The target is a YD repeat-containing protein from Haladaptatus, and the sequence used here may be a single domain of it.

Target sequence: MPHRDSDYTPLSPMATEALTHLRTRFGSSESFTYEQAGRVLREHDIESVLVDDLLETLLLRGYLYEVGDNLRITD

The site centres on a helix that carries the acidic D52, D53 and E56, followed by T57, the hydrophobic L59 and L60, and the basic R61. Around it lie Y34 and E35 from another helix, a stretch of strands and loop bearing Y65, E66, D69 and L71, and the N-terminal segment from D7 to P10. The binder is an antibody Fv, numbered sequentially along each chain rather than by an antibody convention.

Starting design: VH: QVQLQESGPGLVKPSQTLSLTCTVSAYSKRKVYAWNWIRQHPGKGLEWIGYILTRGTINYNPSLKSRVTISRDTSKNQFSLKLSSVTAADTAVYYCARQYSTDGFDSWGQGTTLTVSS VL: DIQMTQSPSSLSASVGDRVTITCRASQNINSYLAWYQQKPGKVPKPLIYSASNLRSGVPSRFSGSGSGTDFTLTISSLQPEDVATYFCHQLYSDSYTFGAGTKLELK

Folding the sequences together gives this model.
């Protein structure tokens, strides 16, 4: 299960914003679905067309990871 | 085990568009992977070209961005590279490779040689 | 772009020798570094990810260390099948770069 311990990679401002909203809504051990994550981002006025791109970026850059069909925040 | 296989024309004339396809076997659609293109010039090192993520996010090497297009066809488990306006400097072995998260490339294709010759 | 400087560019060593290859990043990349082995005429093979994690099936004589800007690939006891060119690769930035490679030969 990939994750980054106390680590970081550069993120765009919008990806950073998205991560912050997810961290505010979900706990560090909490699993959530892609749909739940998307809803959180849309509630913060992120355009629906950008949601998948932002979630994929966060996964690729190691800020989220997959557990089964669900997501968790790294750390 | 995932397997990747490049295919392409082998030879392209200067100023034409290079078109390559990578076919992915044993594909899992549940995980987000980056699907990368990399090239290796004769007697030189490796150069990253760009990637496309499982759900369609794309990123390109800035030095090539004006000439490169990466796309995918999920119904065929394929992703493709187009490089326009080729010159002799684009002669290389082209690889596709899979990446999970920040872990580097865990699976590489066999490579396909592309020669740009007038 | 983050430049990756490998040294040495080439070396010769004997079977059983301890071999050290270094990679230096032009800026802090934390531990977002991978190592690959490319044998003559073959495709690159993944060896190490995240600076120090050995890929499955890689012999335990290989190890990686370092963080920040200075990284080392070590072969504790060189074997004949280790003749190859070794590349480092940074994944810290979203514009990946590789070292120029280190060609390892037998004496």
């Amino acid at each position: 299960m990939p994750h980054r311990d106390s680590d970081y990679t550069p993120l765009s401002p919008m990806a950073t914003e998205a991560l912050t909203h997810l961290r505010t809504r979900f706990g560090s051990s909490e699993s959530f679905t892609y749909e739940q994550a998307g809803r959180v981002l849309r509630e913060h006025d992120i355009e629906s067309v950008l949601v998948d791109d932002l979630l994929e970026t966060l996964l690729l850059r190691g800020y989220l990871y997959e557990v089964g069909d669900n997501l968790r925040i790294t750390d | 085990q995932v397997q990747l296989q490049e295919s392409g024309p082998g030879l392209v004339k200067p100023s034409q568009t290079l078109s390559l396809t990578c076919t992915v076997s044993a594909y899992s659609k549940r995980k987000v992977y980056a699907w990368n293109w990399i090239r290796q010039h004769p007697g030189k090192g490796l150069e990253w070209i760009g990637y496309i993520l499982t759900r369609g996010t794309i990123n390109y090497n800035p030095s090539l961005k004006s000439r490169v297009t990466i796309s995918r066809d999920t119904s065929k488990n394929q992703f493709s590279l187009k490089l326009s306006s080729v010159t002799a400097a684009d002669t290389a072995v082209y690889y596709c490779a899979r990446q999970y998260s920040t872990d580097g490339f865990d699976s590489w294709g066999q490579g396909t040689t592309l020669t740009v010759s007038s | 772009d983050i430049q990756m400087t490998q040294s040495p560019s080439s070396l010769s060593a004997s079977v059983g020798d301890r071999v050290t290859i270094t990679c230096r990043a032009s800026q802090n990349i934390n531990s977002y570094l991978a190592w690959y082995q490319q044998k003559p005429g073959k495709v690159p093979k993944p060896l190490i990810y995240s600076a120090s994690n050995l890929r499955s099936g890689v012999p335990s004589r290989f190890s990686g260390s370092g963080s920040g800007t200075d990284f080392t690939l070590t072969i504790s006891s060189l074997q004949p099948e280790d003749v190859a060119t070794y590349f480092c690769h940074q994944l810290y930035s979203d514009s990946y770069t590789f070292g120029a490679g280190t060609k390892l030969e037998l004496k």

All structures here are computer models, and every effect on binding is predicted from them, not measured. Each candidate is built on and compared with the reference, meaning the best design up to that point.

The first candidate carries light-chain N30→G in CDR-L1, where the asparagine lies against target D7 and hydrogen bonds to the backbone of target Y8. The mutation is predicted to strengthen binding, and the candidate becomes the reference. Glycine only grazes D7, so contacts do not explain the gain. One possibility is that its flexible backbone lets the loop settle more comfortably.

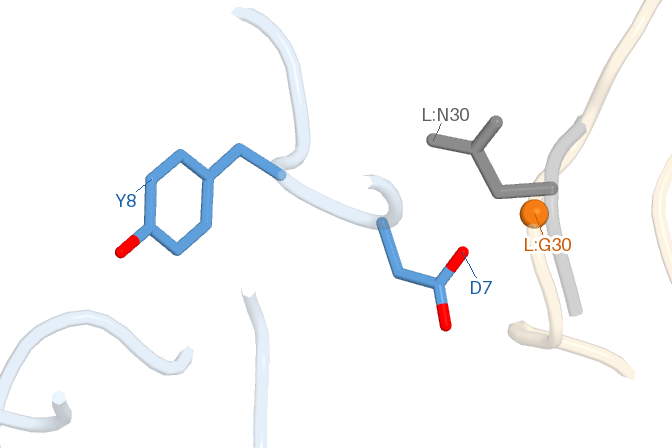
Light-chain N30→G is shown near target D7 and Y8, with the old side chain in gray, the new one in orange and target residues in blue. Dashes in these pictures mark polar contacts in a single prediction; the text goes by what most predictions agree on, which may be fewer bonds.

The next candidate pairs heavy-chain R30→N in CDR-H1 with light-chain D94→E in CDR-L3. In the reference, the arginine has only marginal contact with target E66, as does the aspartate with target R61. The pair ranks better, and both mutations are carried forward. Heavy-chain N30 remains peripheral, while light-chain E94 rests against R61 and forms a salt bridge with it. The longer reach of glutamate is a plausible cause, although this candidate cannot separate the two changes.

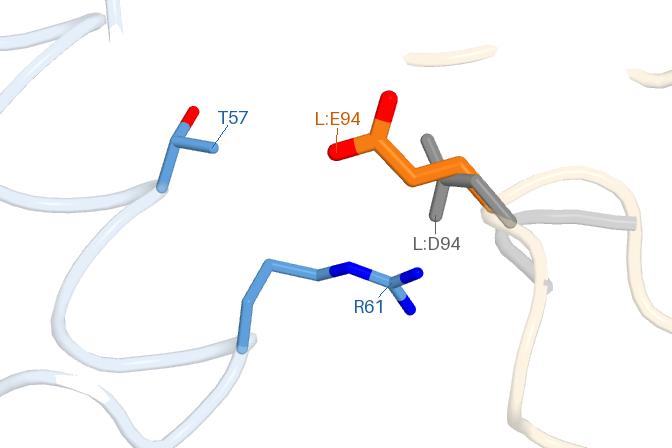
Light-chain D94→E is shown with target T57 and R61.

Heavy-chain T57→N alters a CDR-H2 threonine that sits against target D53 and E56, hydrogen bonding to E56 through both backbone and side chain. The predicted effect is negative, and threonine stays. Asparagine gives up those contacts for a hydrogen bond to target T57, and a salt bridge gained between heavy-chain R55 and target D52 does not compensate. The compact, branched shape of threonine probably places its polar groups particularly well around the E56 carboxylate.

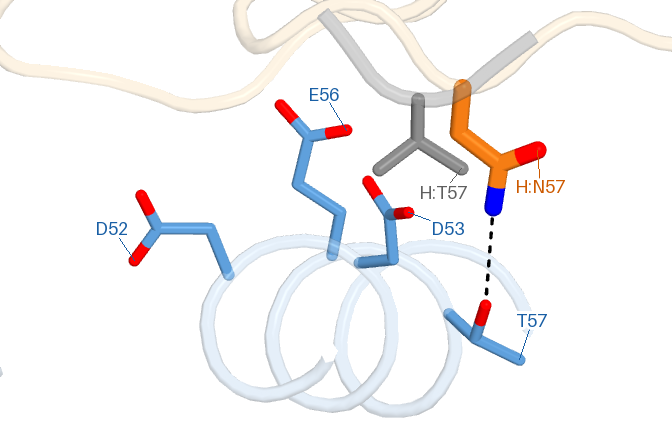
Heavy-chain T57→N is shown with target D52, D53, E56 and T57.

In CDR-L3, light-chain S93→Q lengthens a residue that only brushes target R61. The candidate ranks about level with the reference and is not adopted. Glutamine makes no more contact than serine, which suggests that the extra length finds nothing useful to engage.

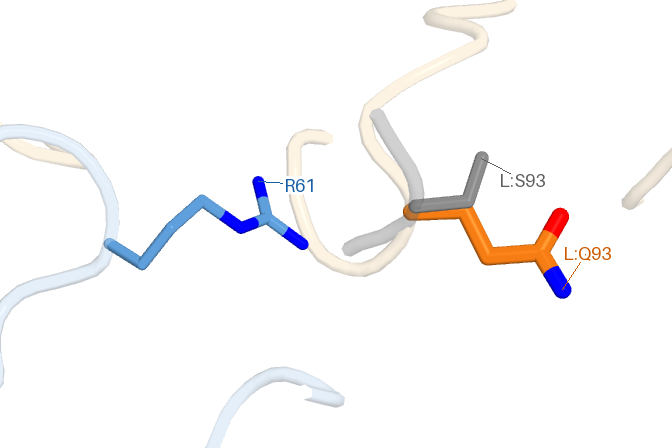
Light-chain S93→Q is shown beside target R61.

Heavy-chain L53→K puts a positive charge in place of a CDR-H2 leucine that nestles against target E56 and L60. This is expected to reduce affinity sharply, and the reference is unchanged. No reliable bound arrangement emerges, so new contacts cannot be described. Although lysine might seem suited to an acidic helix, the position probably needs to cover nonpolar surface on L60 and the stem of E56, where burying a charge would be costly.

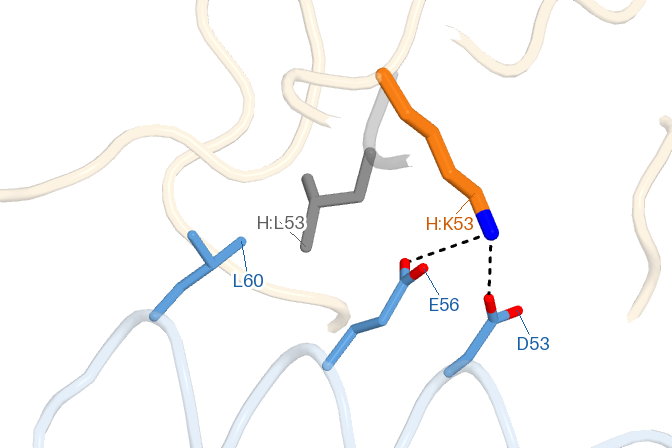
Heavy-chain L53→K is shown with target D53, E56 and L60.

Light-chain Y92→M replaces a CDR-L3 tyrosine that lies on target T9 and P10 and hydrogen bonds through its backbone to target R61. The candidate ranks far worse and is set aside. Methionine keeps all these contacts and also reaches target Y8, while heavy-chain T54 loses its backbone hydrogen bond to target E56. Such modest shifts hardly account for the size of the drop. A rigid aromatic ring may stack on proline, and steady the Fv, in a way that a flexible side chain cannot.

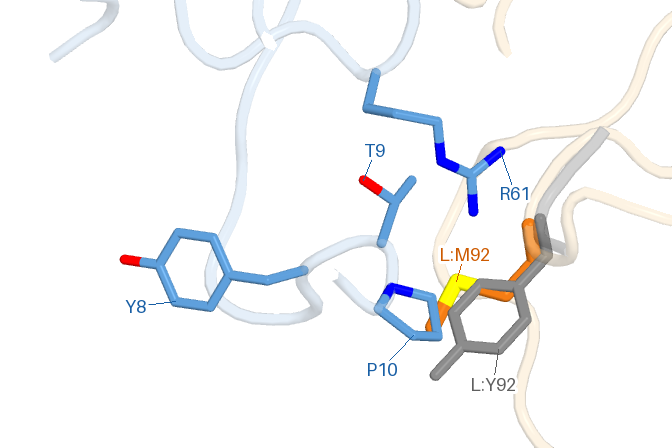
Light-chain Y92→M is shown with target Y8, T9, P10 and R61.

Two heavy-chain mutations are then combined, V32→Y in CDR-H1 and Y51→L in CDR-H2. The valine touches target E56 and L59 and makes a backbone hydrogen bond to target E66, while the tyrosine rests on target L60. Together the mutations are expected to enhance affinity, and this candidate becomes the reference.

Heavy-chain Y32 no longer makes the valine's E56 contact or backbone bond, but spreads across target Y34, L59, E66 and L71. Heavy-chain L51 maintains the contact with L60. Elsewhere, heavy-chain R55 gains a salt bridge to target D52, and light-chain S93 gains a backbone hydrogen bond to target R61, while light-chain E94 loses its packing and salt bridge there. Fuller coverage of a largely hydrophobic patch is a likely source of the gain, but neither mutation is tested alone.

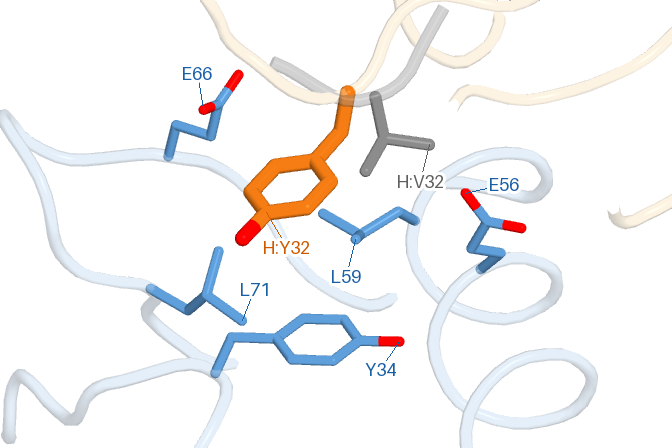
Heavy-chain V32→Y is shown with target Y34, E56, L59, E66 and L71.

Heavy-chain K31→R and Y100→S both affect residues around target E66. The CDR-H1 lysine bonds to E66 through its backbone and forms a salt bridge with target D69. The CDR-H3 tyrosine lies against E66 and hydrogen bonds to its side chain and backbone. Binding is predicted to weaken greatly, so neither mutation is kept. The arginine scarcely reaches E66 and lacks the D69 bridge, and the serine has no persistent contact. Heavy-chain Y32 shifts from target Y34 toward L60, and heavy-chain T57 picks up a hydrogen bond to target D53. The loss probably reflects a loosened hold on the E66 strand, to which either change could contribute.

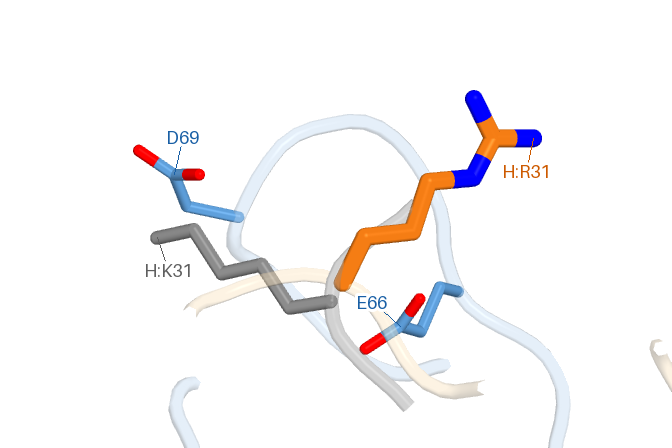
Heavy-chain K31→R is shown with target E66 and D69.

Another candidate joins heavy-chain Y32→F with heavy-chain N59→D. The tyrosine covers target Y34, L59, E66 and L71, whereas the CDR-H2 asparagine just skims target L60. The combination is expected to hurt, and the reference stands. Phenylalanine retains L59 and E66 but not Y34 or L71, the aspartate makes no lasting contact, and light-chain L91 loses its backbone hydrogen bond to target R61. The tyrosine hydroxyl may help the ring span the patch, though an added negative charge near an acidic target could also be responsible.

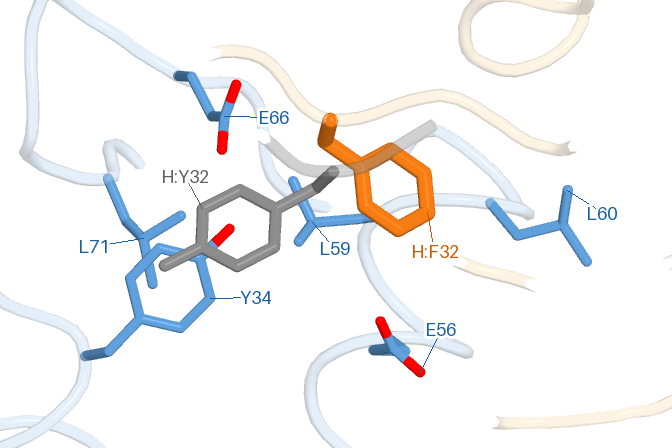
Heavy-chain Y32→F is shown with target Y34, E56, L59, L60, E66 and L71.

Heavy-chain Y32→K is next combined with heavy-chain L53→F, changing both the ring on the patch around target L59 and the leucine against target E56 and L60. The predicted effect is strongly negative, and both are discarded. The model cannot place this Fv on the target with confidence. Lysine would bring charge onto hydrophobic surface, and phenylalanine may be too bulky for the leucine's space, but their shares are unknown.

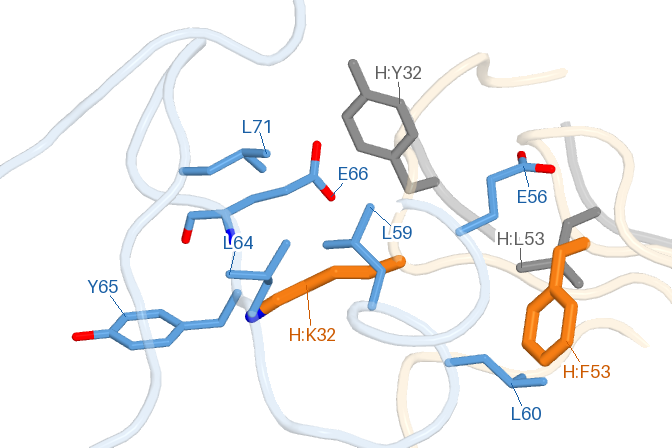
Heavy-chain Y32→K and L53→F are shown on the variant laid onto the reference pose, with target E56, L59, L60, E66 and L71 among the residues drawn.

Heavy-chain N30→R restores the starting residue at a position where asparagine now rests against target E66. No appreciable change in binding is predicted, and asparagine is retained. Arginine packs on E66 in the same way, without forming a salt bridge. This hints that the earlier gain from heavy-chain R30→N with light-chain D94→E owed more to the glutamate, although the surrounding interface has since changed.

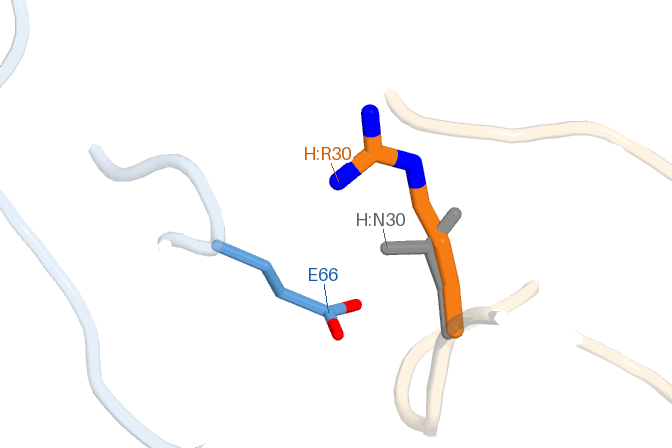
Heavy-chain N30→R is shown next to target E66.

Heavy-chain Y32→R and T57→D introduce opposite charges, replacing the tyrosine over target Y34, L59, E66 and L71 and the threonine bonded to target E56. This candidate ranks much worse than the reference, which is kept. Its binding geometry is too uncertain for contacts to be assigned. Aspartate would probably repel E56, and arginine is likely a poor substitute for a ring on the hydrophobic patch.

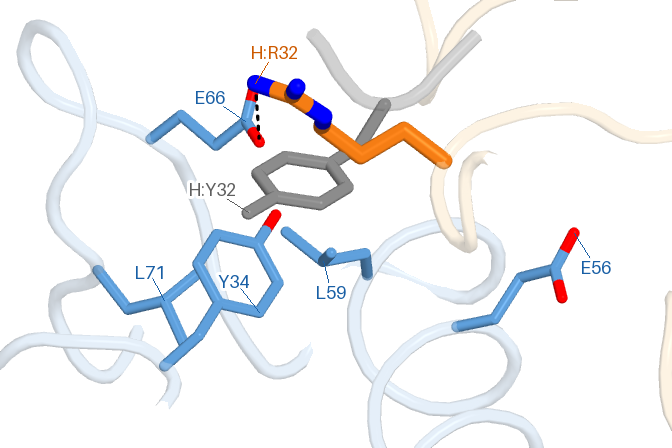
Heavy-chain Y32→R is shown with target Y34, E56, L59, E66 and L71.

Heavy-chain Y32→N and Y100→R replace two tyrosines that meet at target E66, the first also covering the adjacent patch and the second supplying hydrogen bonds. A large reduction in affinity is expected, and neither mutation is carried forward. The asparagine still touches target L59 and E66 and adds a hydrogen bond to E66, but misses target Y34 and L71. The arginine forms a salt bridge with E66, and heavy-chain T57 gains a hydrogen bond to target D53. These polar interactions apparently cannot replace the close fit of the rings.

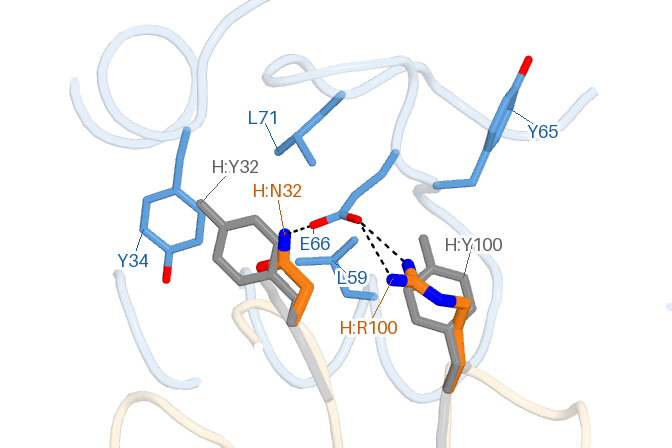
Heavy-chain Y32→N and Y100→R are shown with target Y34, L59, Y65, E66 and L71.

A further candidate combines heavy-chain R55→F with heavy-chain Y100→Q. The CDR-H2 arginine lies along target Y34, D52 and E56, forms salt bridges with target E35 and D52, and bonds to E56 through its backbone. The tyrosine holds target E66. The pair is predicted to weaken binding substantially and is dropped. Phenylalanine preserves the backbone bond and the packing on D52 and E56, but loses Y34 and both salt bridges, while glutamine does not stay in contact with the target. Uncompensated acidic residues and a released E66 are both plausible causes.

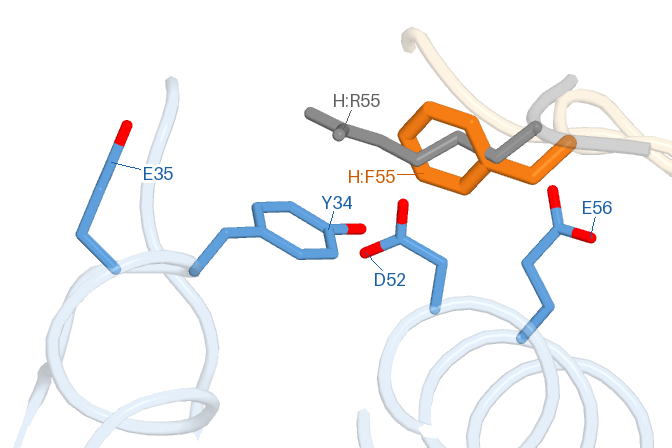
Heavy-chain R55→F is shown with target Y34, E35, D52 and E56.

Heavy-chain N59→H enlarges the residue that sits at the fringe of target L60. The predicted effect is essentially neutral, so the reference remains. Histidine does settle against L60, and heavy-chain T57 gains contact with target D53, but extra contact at this edge seems to be worth little.

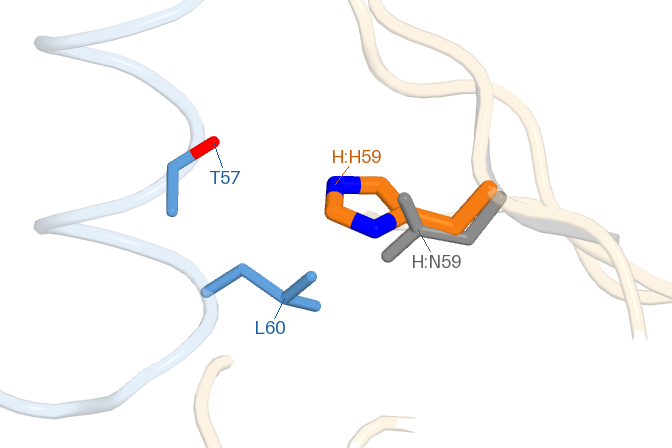
Heavy-chain N59→H is shown with target T57 and L60.

Heavy-chain N30→V and T57→S change the asparagine resting on target E66 and the threonine that packs against and hydrogen bonds to target E56. They are expected to hurt considerably and are not kept. No dependable pose is obtained, leaving the cause open. Serine retains a hydroxyl but lacks the methyl group that may orient it, while the branched, nonpolar valine could disturb CDR-H1.

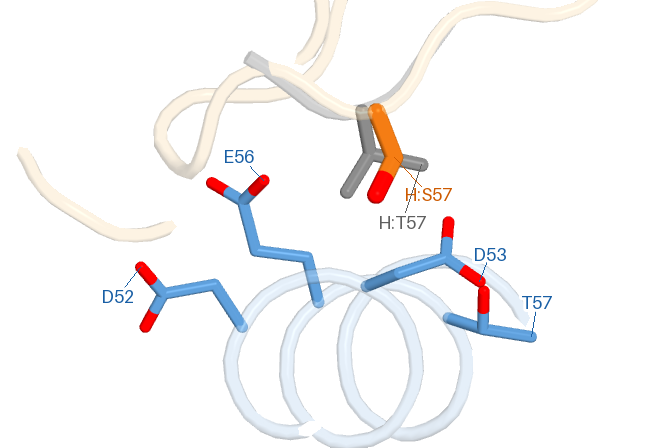
Heavy-chain T57→S is shown on the variant laid onto the reference pose, with target D52, D53, E56 and T57.

The best design overall is the candidate that introduced heavy-chain V32→Y and Y51→L, which also carries heavy-chain R30→N and light-chain N30→G and D94→E. It ranks far better than the starting design, and its interface is predicted with confidence.

Final design: VH: QVQLQESGPGLVKPSQTLSLTCTVSAYSKNKYYAWNWIRQHPGKGLEWIGLILTRGTINYNPSLKSRVTISRDTSKNQFSLKLSSVTAADTAVYYCARQYSTDGFDSWGQGTTLTVSS VL: DIQMTQSPSSLSASVGDRVTITCRASQNIGSYLAWYQQKPGKVPKPLIYSASNLRSGVPSRFSGSGSGTDFTLTISSLQPEDVATYFCHQLYSESYTFGAGTKLELK

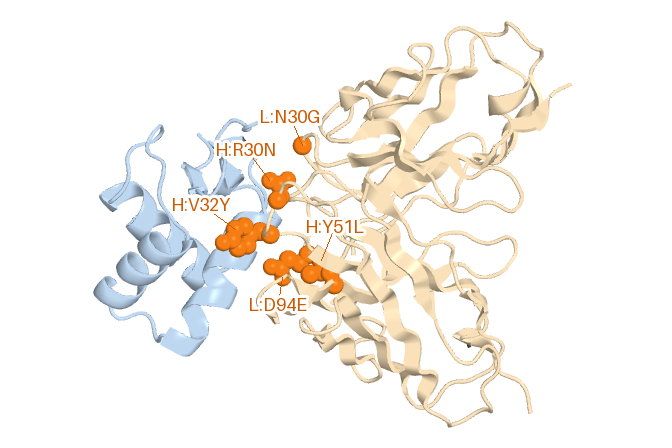
The whole final complex is shown with the target in pale blue, the binder in pale orange and the side chains that differ from the start as orange spheres.

Against this target, the predictions favor closely fitting aromatic and aliphatic side chains bordered by well-placed polar groups. The preferred design has tyrosine at heavy-chain 32 over target Y34, L59 and L71, and leucines at heavy-chain 51 and 53 on target L60. Heavy-chain Y100 and K31 hold target E66, with the lysine also pairing with target D69. Heavy-chain T57 and the CDR-H2 backbone surround target E56, and heavy-chain R55 answers the charge of target E35 and D52. Light-chain Y32 and Y92 cover the target's N-terminal segment, with glycine preferred to asparagine at light-chain 30, while the CDR-L3 backbone and heavy-chain T102 engage target R61. The support for heavy-chain 31, 32, 51, 55 and 100 comes only from paired mutations and is therefore less specific.

The predictions disfavor lysine at heavy-chain 53, methionine at light-chain 92, and every tested candidate that replaces heavy-chain Y32, T57 or Y100. There is more latitude at the rim, where arginine at heavy-chain 30, histidine at heavy-chain 59 and glutamine at light-chain 93 make little difference. Despite the acidity of the site, they favor keeping the packing residues over trading them for positive charge.